Engineer: The target is a spore coat protein from Bacillales incertae sedis: MATNETEMASREIITKAVVARGSRLSQTTHQIATPHAPSSILGCWVINHTFVSHKAGDEVEVKGAYDIDVWYSYDDNTKTEVAKETVQYVERIPLSFLDSEIIGDAFEVRTRVTEAPNAVEAKVHGAGAQVVVEKAFSTEVIGETKLCVYVAPSCGEVDDEEEKDDGFDDGEIIIEDLR

The starting design is a 94-residue minibinder: NNYDYEVEFYINVPNAILVDKFGDVLAFALEKKDIDLLRQITENLLLKIRDGGPDSSVLIKIRHKEKGVSKELTVTADMTVEEVMKEFIDLISQ

Where do they meet?

Analyst: Mostly on the target's strands. The binder's stretch from N15 to V19 makes backbone hydrogen bonds with target V46, C44 and L42. Binder helix 1 covers target L42, while helix 2 lies across target W45, W71 and T78 to V82. All structures and outcomes here are computed, not measured.

Engineer: The start is our working design. What's the binding verdict on F22Y?

Analyst: Unfavorable, with much weaker binding predicted. F22, in binder helix 1, rests against target L42 and W71. Tyrosine adds a hydroxyl to that ring, but the variant cannot be placed reliably on the target, so the cause remains unclear.

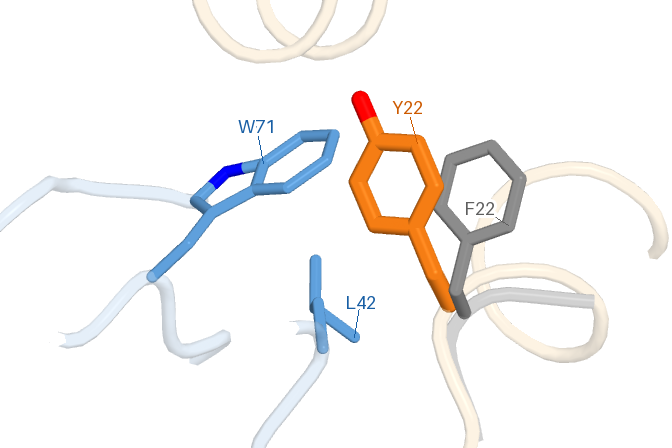
F22Y overlaid on the earlier pose near target L42 and W71, with the old side chain gray, the new one orange and target residues blue. Throughout, dashed lines are the polar contacts of just the one model drawn; only those that persist from model to model count as bonds in the text.

Engineer: Would I17E be a gain or a loss for binding?

Analyst: A large predicted loss. I17, in binder strand 2, pairs its backbone with target C44 and touches target A119 and E121. The variant's pose is uncertain, but glutamate plausibly gives up nonpolar packing and brings a negative charge near E121.

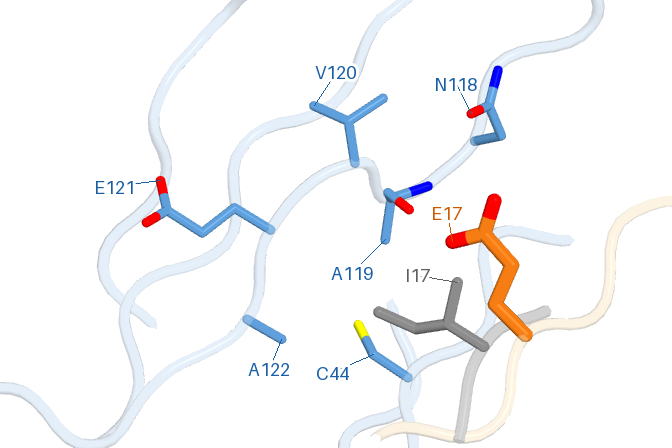
I17E with target C44 and the stretch from N118 to A122.

Engineer: Choose one label for I17V: beneficial, detrimental or neutral.

Analyst: Detrimental in the prediction, though less so than glutamate. Valine keeps the branched, nonpolar character but is a carbon smaller. No dependable pose emerges, so I can only infer that it fills the space by target C44, A119 and E121 less well.

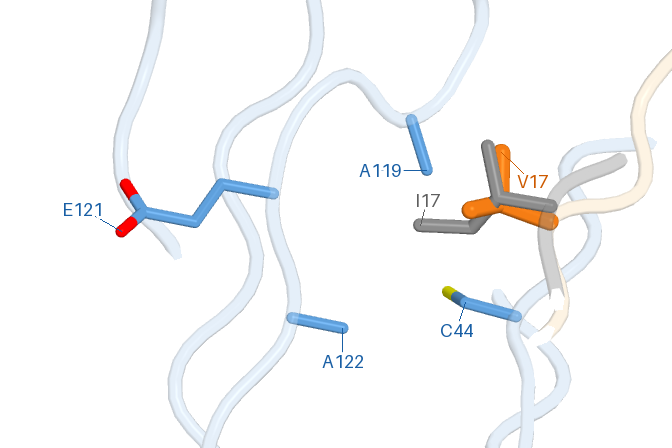
I17V overlaid on the earlier pose, with target C44, A119, E121 and A122.

Engineer: Say what F22E does to the interaction.

Analyst: It is predicted to loosen it greatly. The binder's aromatic ring against target L42 and W71 becomes a charged group. The new contacts are unresolved, but this design may be unable to absorb a disturbance on that nonpolar patch.

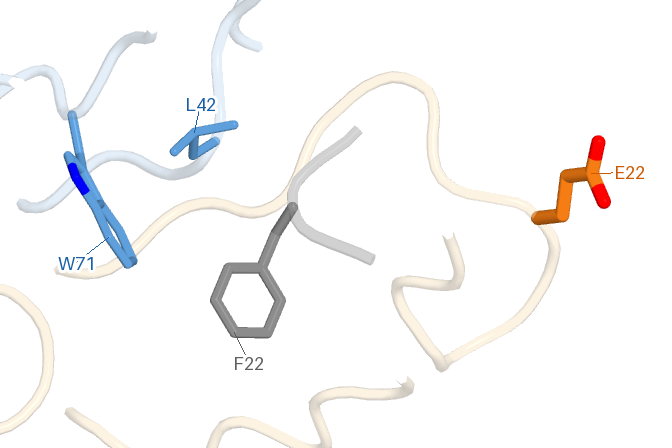
F22E overlaid on the earlier pose, with target L42 and W71.

Engineer: What's the verdict on L45K?

Analyst: Unfavorable: computed binding is far weaker. L45, in binder helix 2, lies against target W71, as do binder L18, F22 and I41. There is no trustworthy pose for lysine, but burying its charge in that cluster is probably costly.

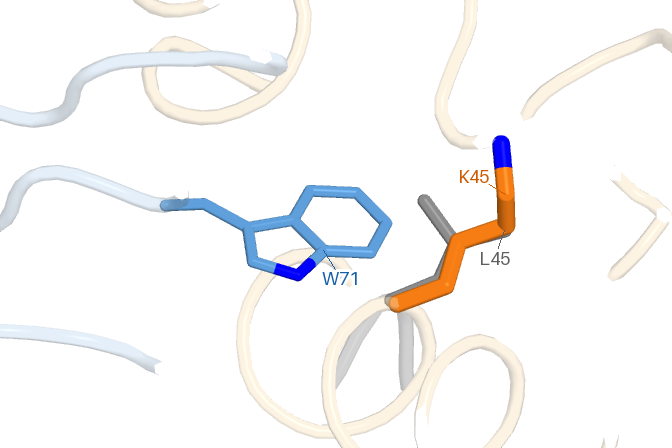
L45K overlaid on the earlier pose, with target W71.

Engineer: Is V25S a gain or a loss?

Analyst: A large loss, as modelled. V25, in binder helix 1, contacts target L42 and N77. The smaller, polar serine likely covers the leucine poorly, though the variant's placement is too uncertain to confirm that. The working design is still the start.

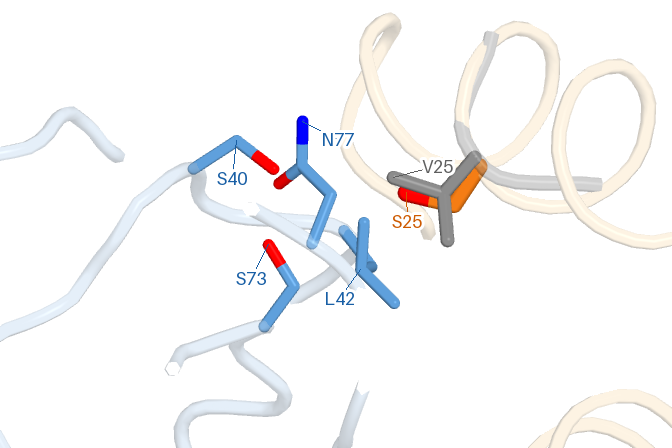
V25S overlaid on the earlier pose, with target S40, L42, S73 and N77.

Engineer: Which label fits V19T?

Analyst: Beneficial, with far stronger binding predicted. V19, in a binder loop, touches target I41 and L42 and pairs with the L42 backbone. Threonine keeps the L42 contacts and adds a hydrogen bond to the target's I41 backbone. Binder N15 also picks up target N118.

Threonine is shaped much like valine, so the likely benefit is a hydroxyl that satisfies the target's backbone without needing extra room. V19T joins the working design.

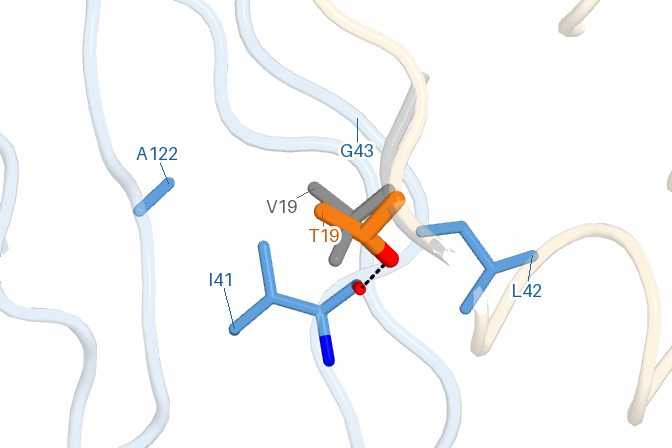
V19T with target I41, L42, G43 and A122.

Engineer: What does K48M do to the interaction?

Analyst: It tightens it, according to the prediction. K48, in binder helix 2, contacts and hydrogen-bonds to target W45 and forms a salt bridge with target D69. Methionine keeps only the W45 packing, while binder L47 gains target W45 and V82, and binder N44 gains target E81.

A flexible nonpolar chain beside the tryptophan, with closer packing around it, seems worth more than the lost polar bonds. The working design now carries V19T+K48M.

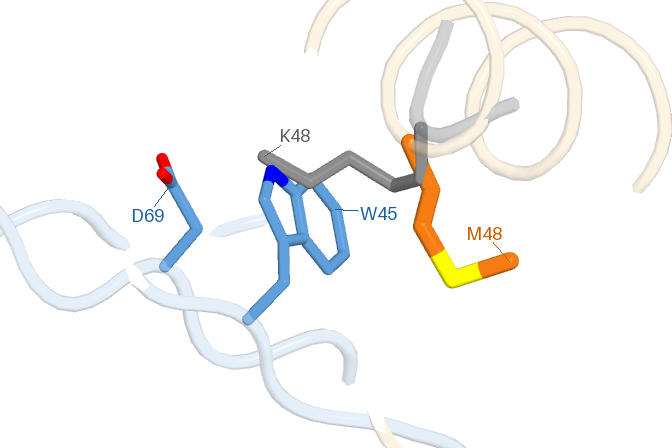
K48M with target W45 and D69.

Engineer: On that design, what's the verdict on F22S?

Analyst: Indifferent, with no real change predicted. Serine still touches target L42 and W71, and binder N44 gains hydrogen bonds to target W71 and the E81 backbone. Those may offset losing the ring. The working design keeps F22.

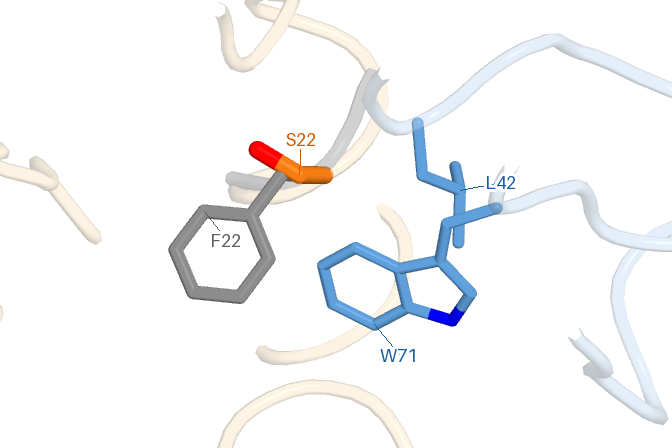
F22S with target L42 and W71.

Engineer: Would N15Y be a gain or a loss?

Analyst: Neither one, as computed. This binder loop residue keeps its backbone bond to target V46 and its contact with target N118, and tyrosine also reaches target A116. The backbone bond, available to either residue, may be what counts. N15 stays.

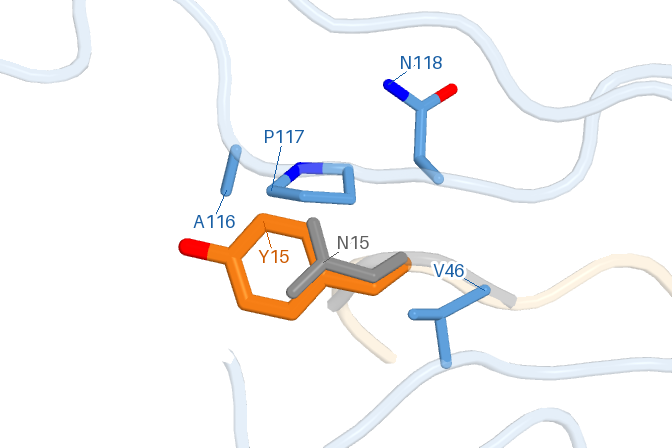
N15Y with target V46, A116, P117 and N118.

Engineer: Is N44L beneficial, detrimental or neutral?

Analyst: Neutral for predicted binding. N44, in binder helix 2, sits against target W71, E81 and V82 and hydrogen-bonds to target T80. Leucine turns that bond into a packing contact, and binder L47 loses target V82. The trade appears to balance, and the edit is not kept.

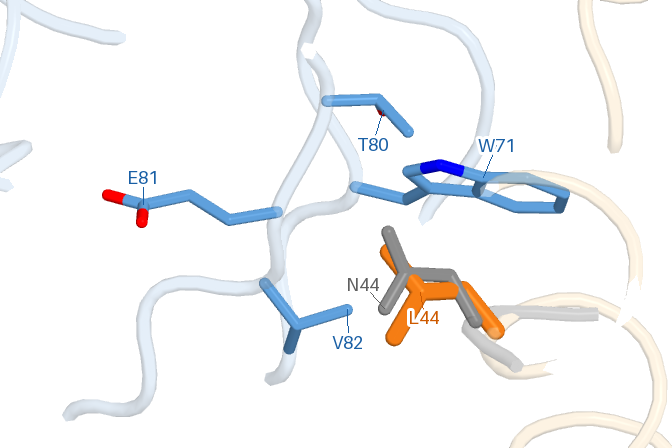
N44L with target W71, T80, E81 and V82.

Engineer: Say what F22Y does at this step, with V19T+K48M present.

Analyst: Nothing notable; the modelled interaction holds. Tyrosine meets target L42 and W71 as phenylalanine does. The same edit is a large predicted loss in the starting design, so a better-anchored interface may tolerate more here. Neither carried edit can be singled out for that tolerance. F22 remains.

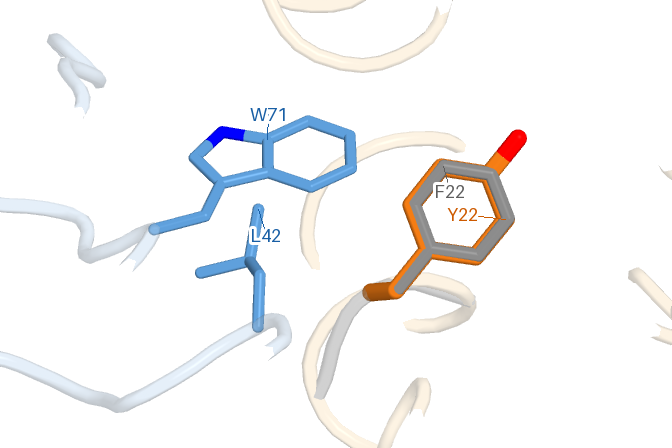
F22Y with target L42 and W71.

Engineer: What's the binding verdict on D51E?

Analyst: Indifferent: expected binding is about the same. D51, in binder helix 2, hydrogen-bonds to target W45 and touches both it and target I47. The longer glutamate keeps the bond and the I47 contact, loses the W45 packing and forms a salt bridge with target K84. Either acid sits near the like charge of target D69, which may limit the benefit. D51 stays.

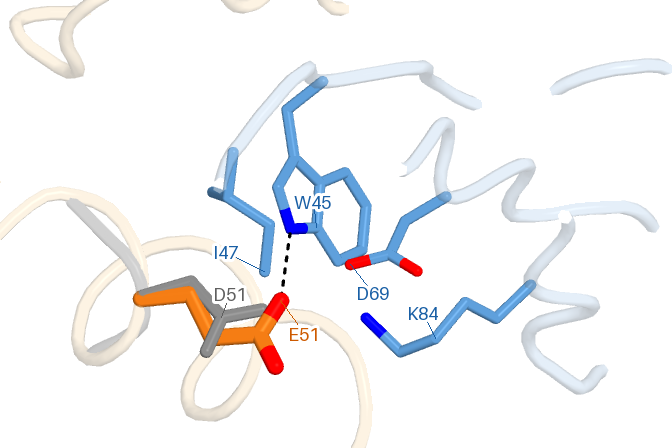
D51E with target W45, I47, D69 and K84.

Engineer: Gain or loss for F22L?

Analyst: Neither is predicted. Leucine maintains the contacts with target L42 and W71, and binder T19 adds packing against target I41. This design apparently needs no aromatic ring here, but the edit is not carried forward.

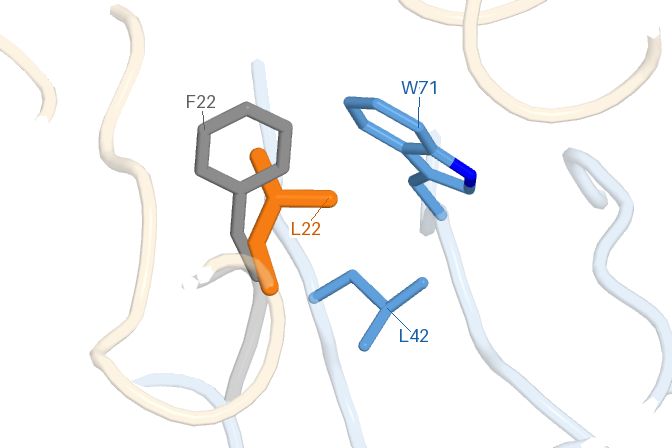
F22L with target L42 and W71.

Engineer: Choose a label for A16G.

Analyst: Neutral, as modelled. A16, in binder strand 2, rests on target W45, whereas glycine only grazes target C44, W45, N118 and A119. Binder N15 gains hydrogen bonds to the backbones of target V46 and A119, and binder I17 reaches target V120.

Meanwhile, binder N15 loses target N118, binder T19 loses a hydrogen bond to the target's L42 backbone, and binder N44 loses target E81. These shifts seem to cancel, and A16 stays.

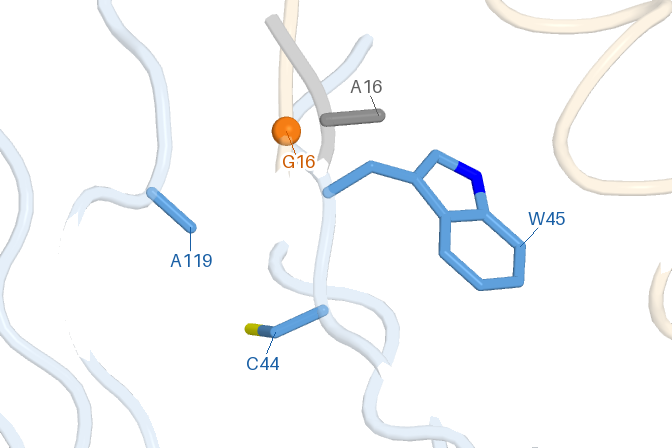
A16G with target C44, W45 and A119.

Engineer: What does A16S do to the interaction?

Analyst: The predicted interaction holds. Serine lies against target W45 as alanine does, and binder I17 gains target V120. Small residues appear interchangeable here, and the working design is unchanged.

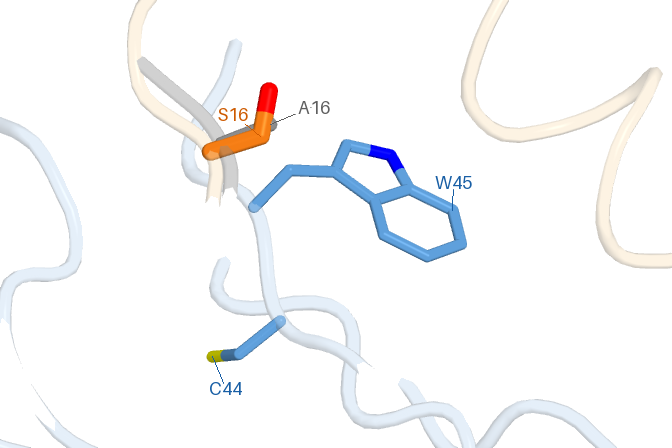
A16S with target C44 and W45.

Engineer: What's the verdict on Q40E?

Analyst: Indifferent, with similar binding computed. At this position in binder helix 2, both residues hydrogen-bond to the backbone of target T80, which may be why the added charge matters little. Binder N44 loses its contact with target E81. Q40 stays.

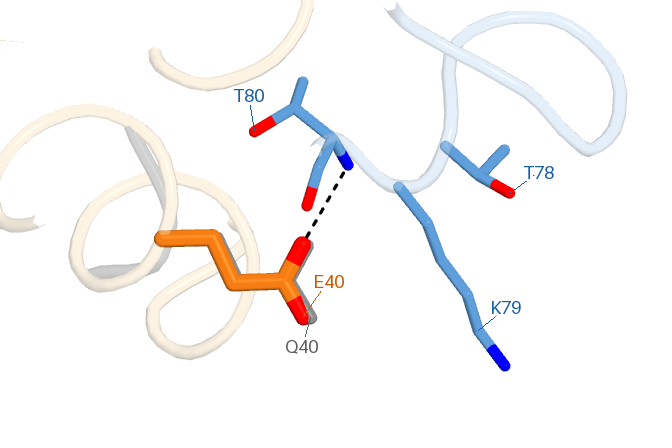
Q40E with target T78, K79 and T80.

Engineer: Which design ranks best overall?

Analyst: V19T+K48M, which has a confidently modelled interface and is predicted to bind far better than the start: NNYDYEVEFYINVPNAILTDKFGDVLAFALEKKDIDLLRQITENLLLMIRDGGPDSSVLIKIRHKEKGVSKELTVTADMTVEEVMKEFIDLISQ

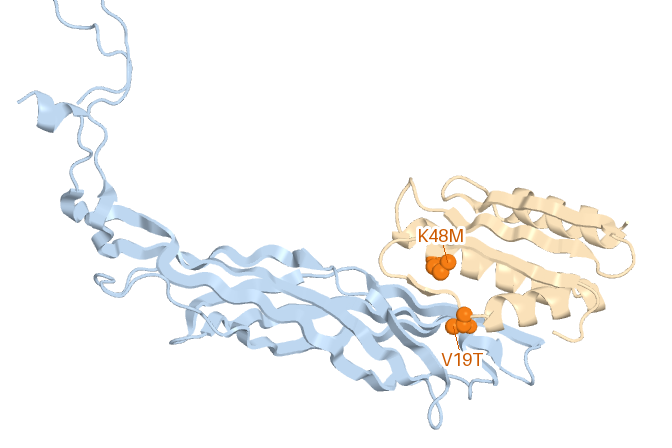
The whole final complex, with the target pale blue, the binder pale orange and the V19T+K48M side chains as orange spheres.

Engineer: So what does this target want from a binder?

Analyst: The predictions favor backbone pairing with target L42, C44 and V46. Along that stretch, they prefer isoleucine at binder 17 and threonine at binder 19, where a hydroxyl can reach the target's backbone. They also favor nonpolar cover: binder V25 on target L42, binder L45 on target W71, and binder M48 on target W45, even at the price of a salt bridge.

They argue against charge at binder 17 or 45, a smaller side chain at 17 and serine at 25. Binder 16 accepts small residues, and the edits at 15, 40, 44 and 51 change little, even when they add contacts. Binder 22 tolerates serine, leucine or tyrosine once T19 and M48 are present, but tyrosine and glutamate fare far worse than phenylalanine in the starting design, so the predictions make phenylalanine the safest choice there.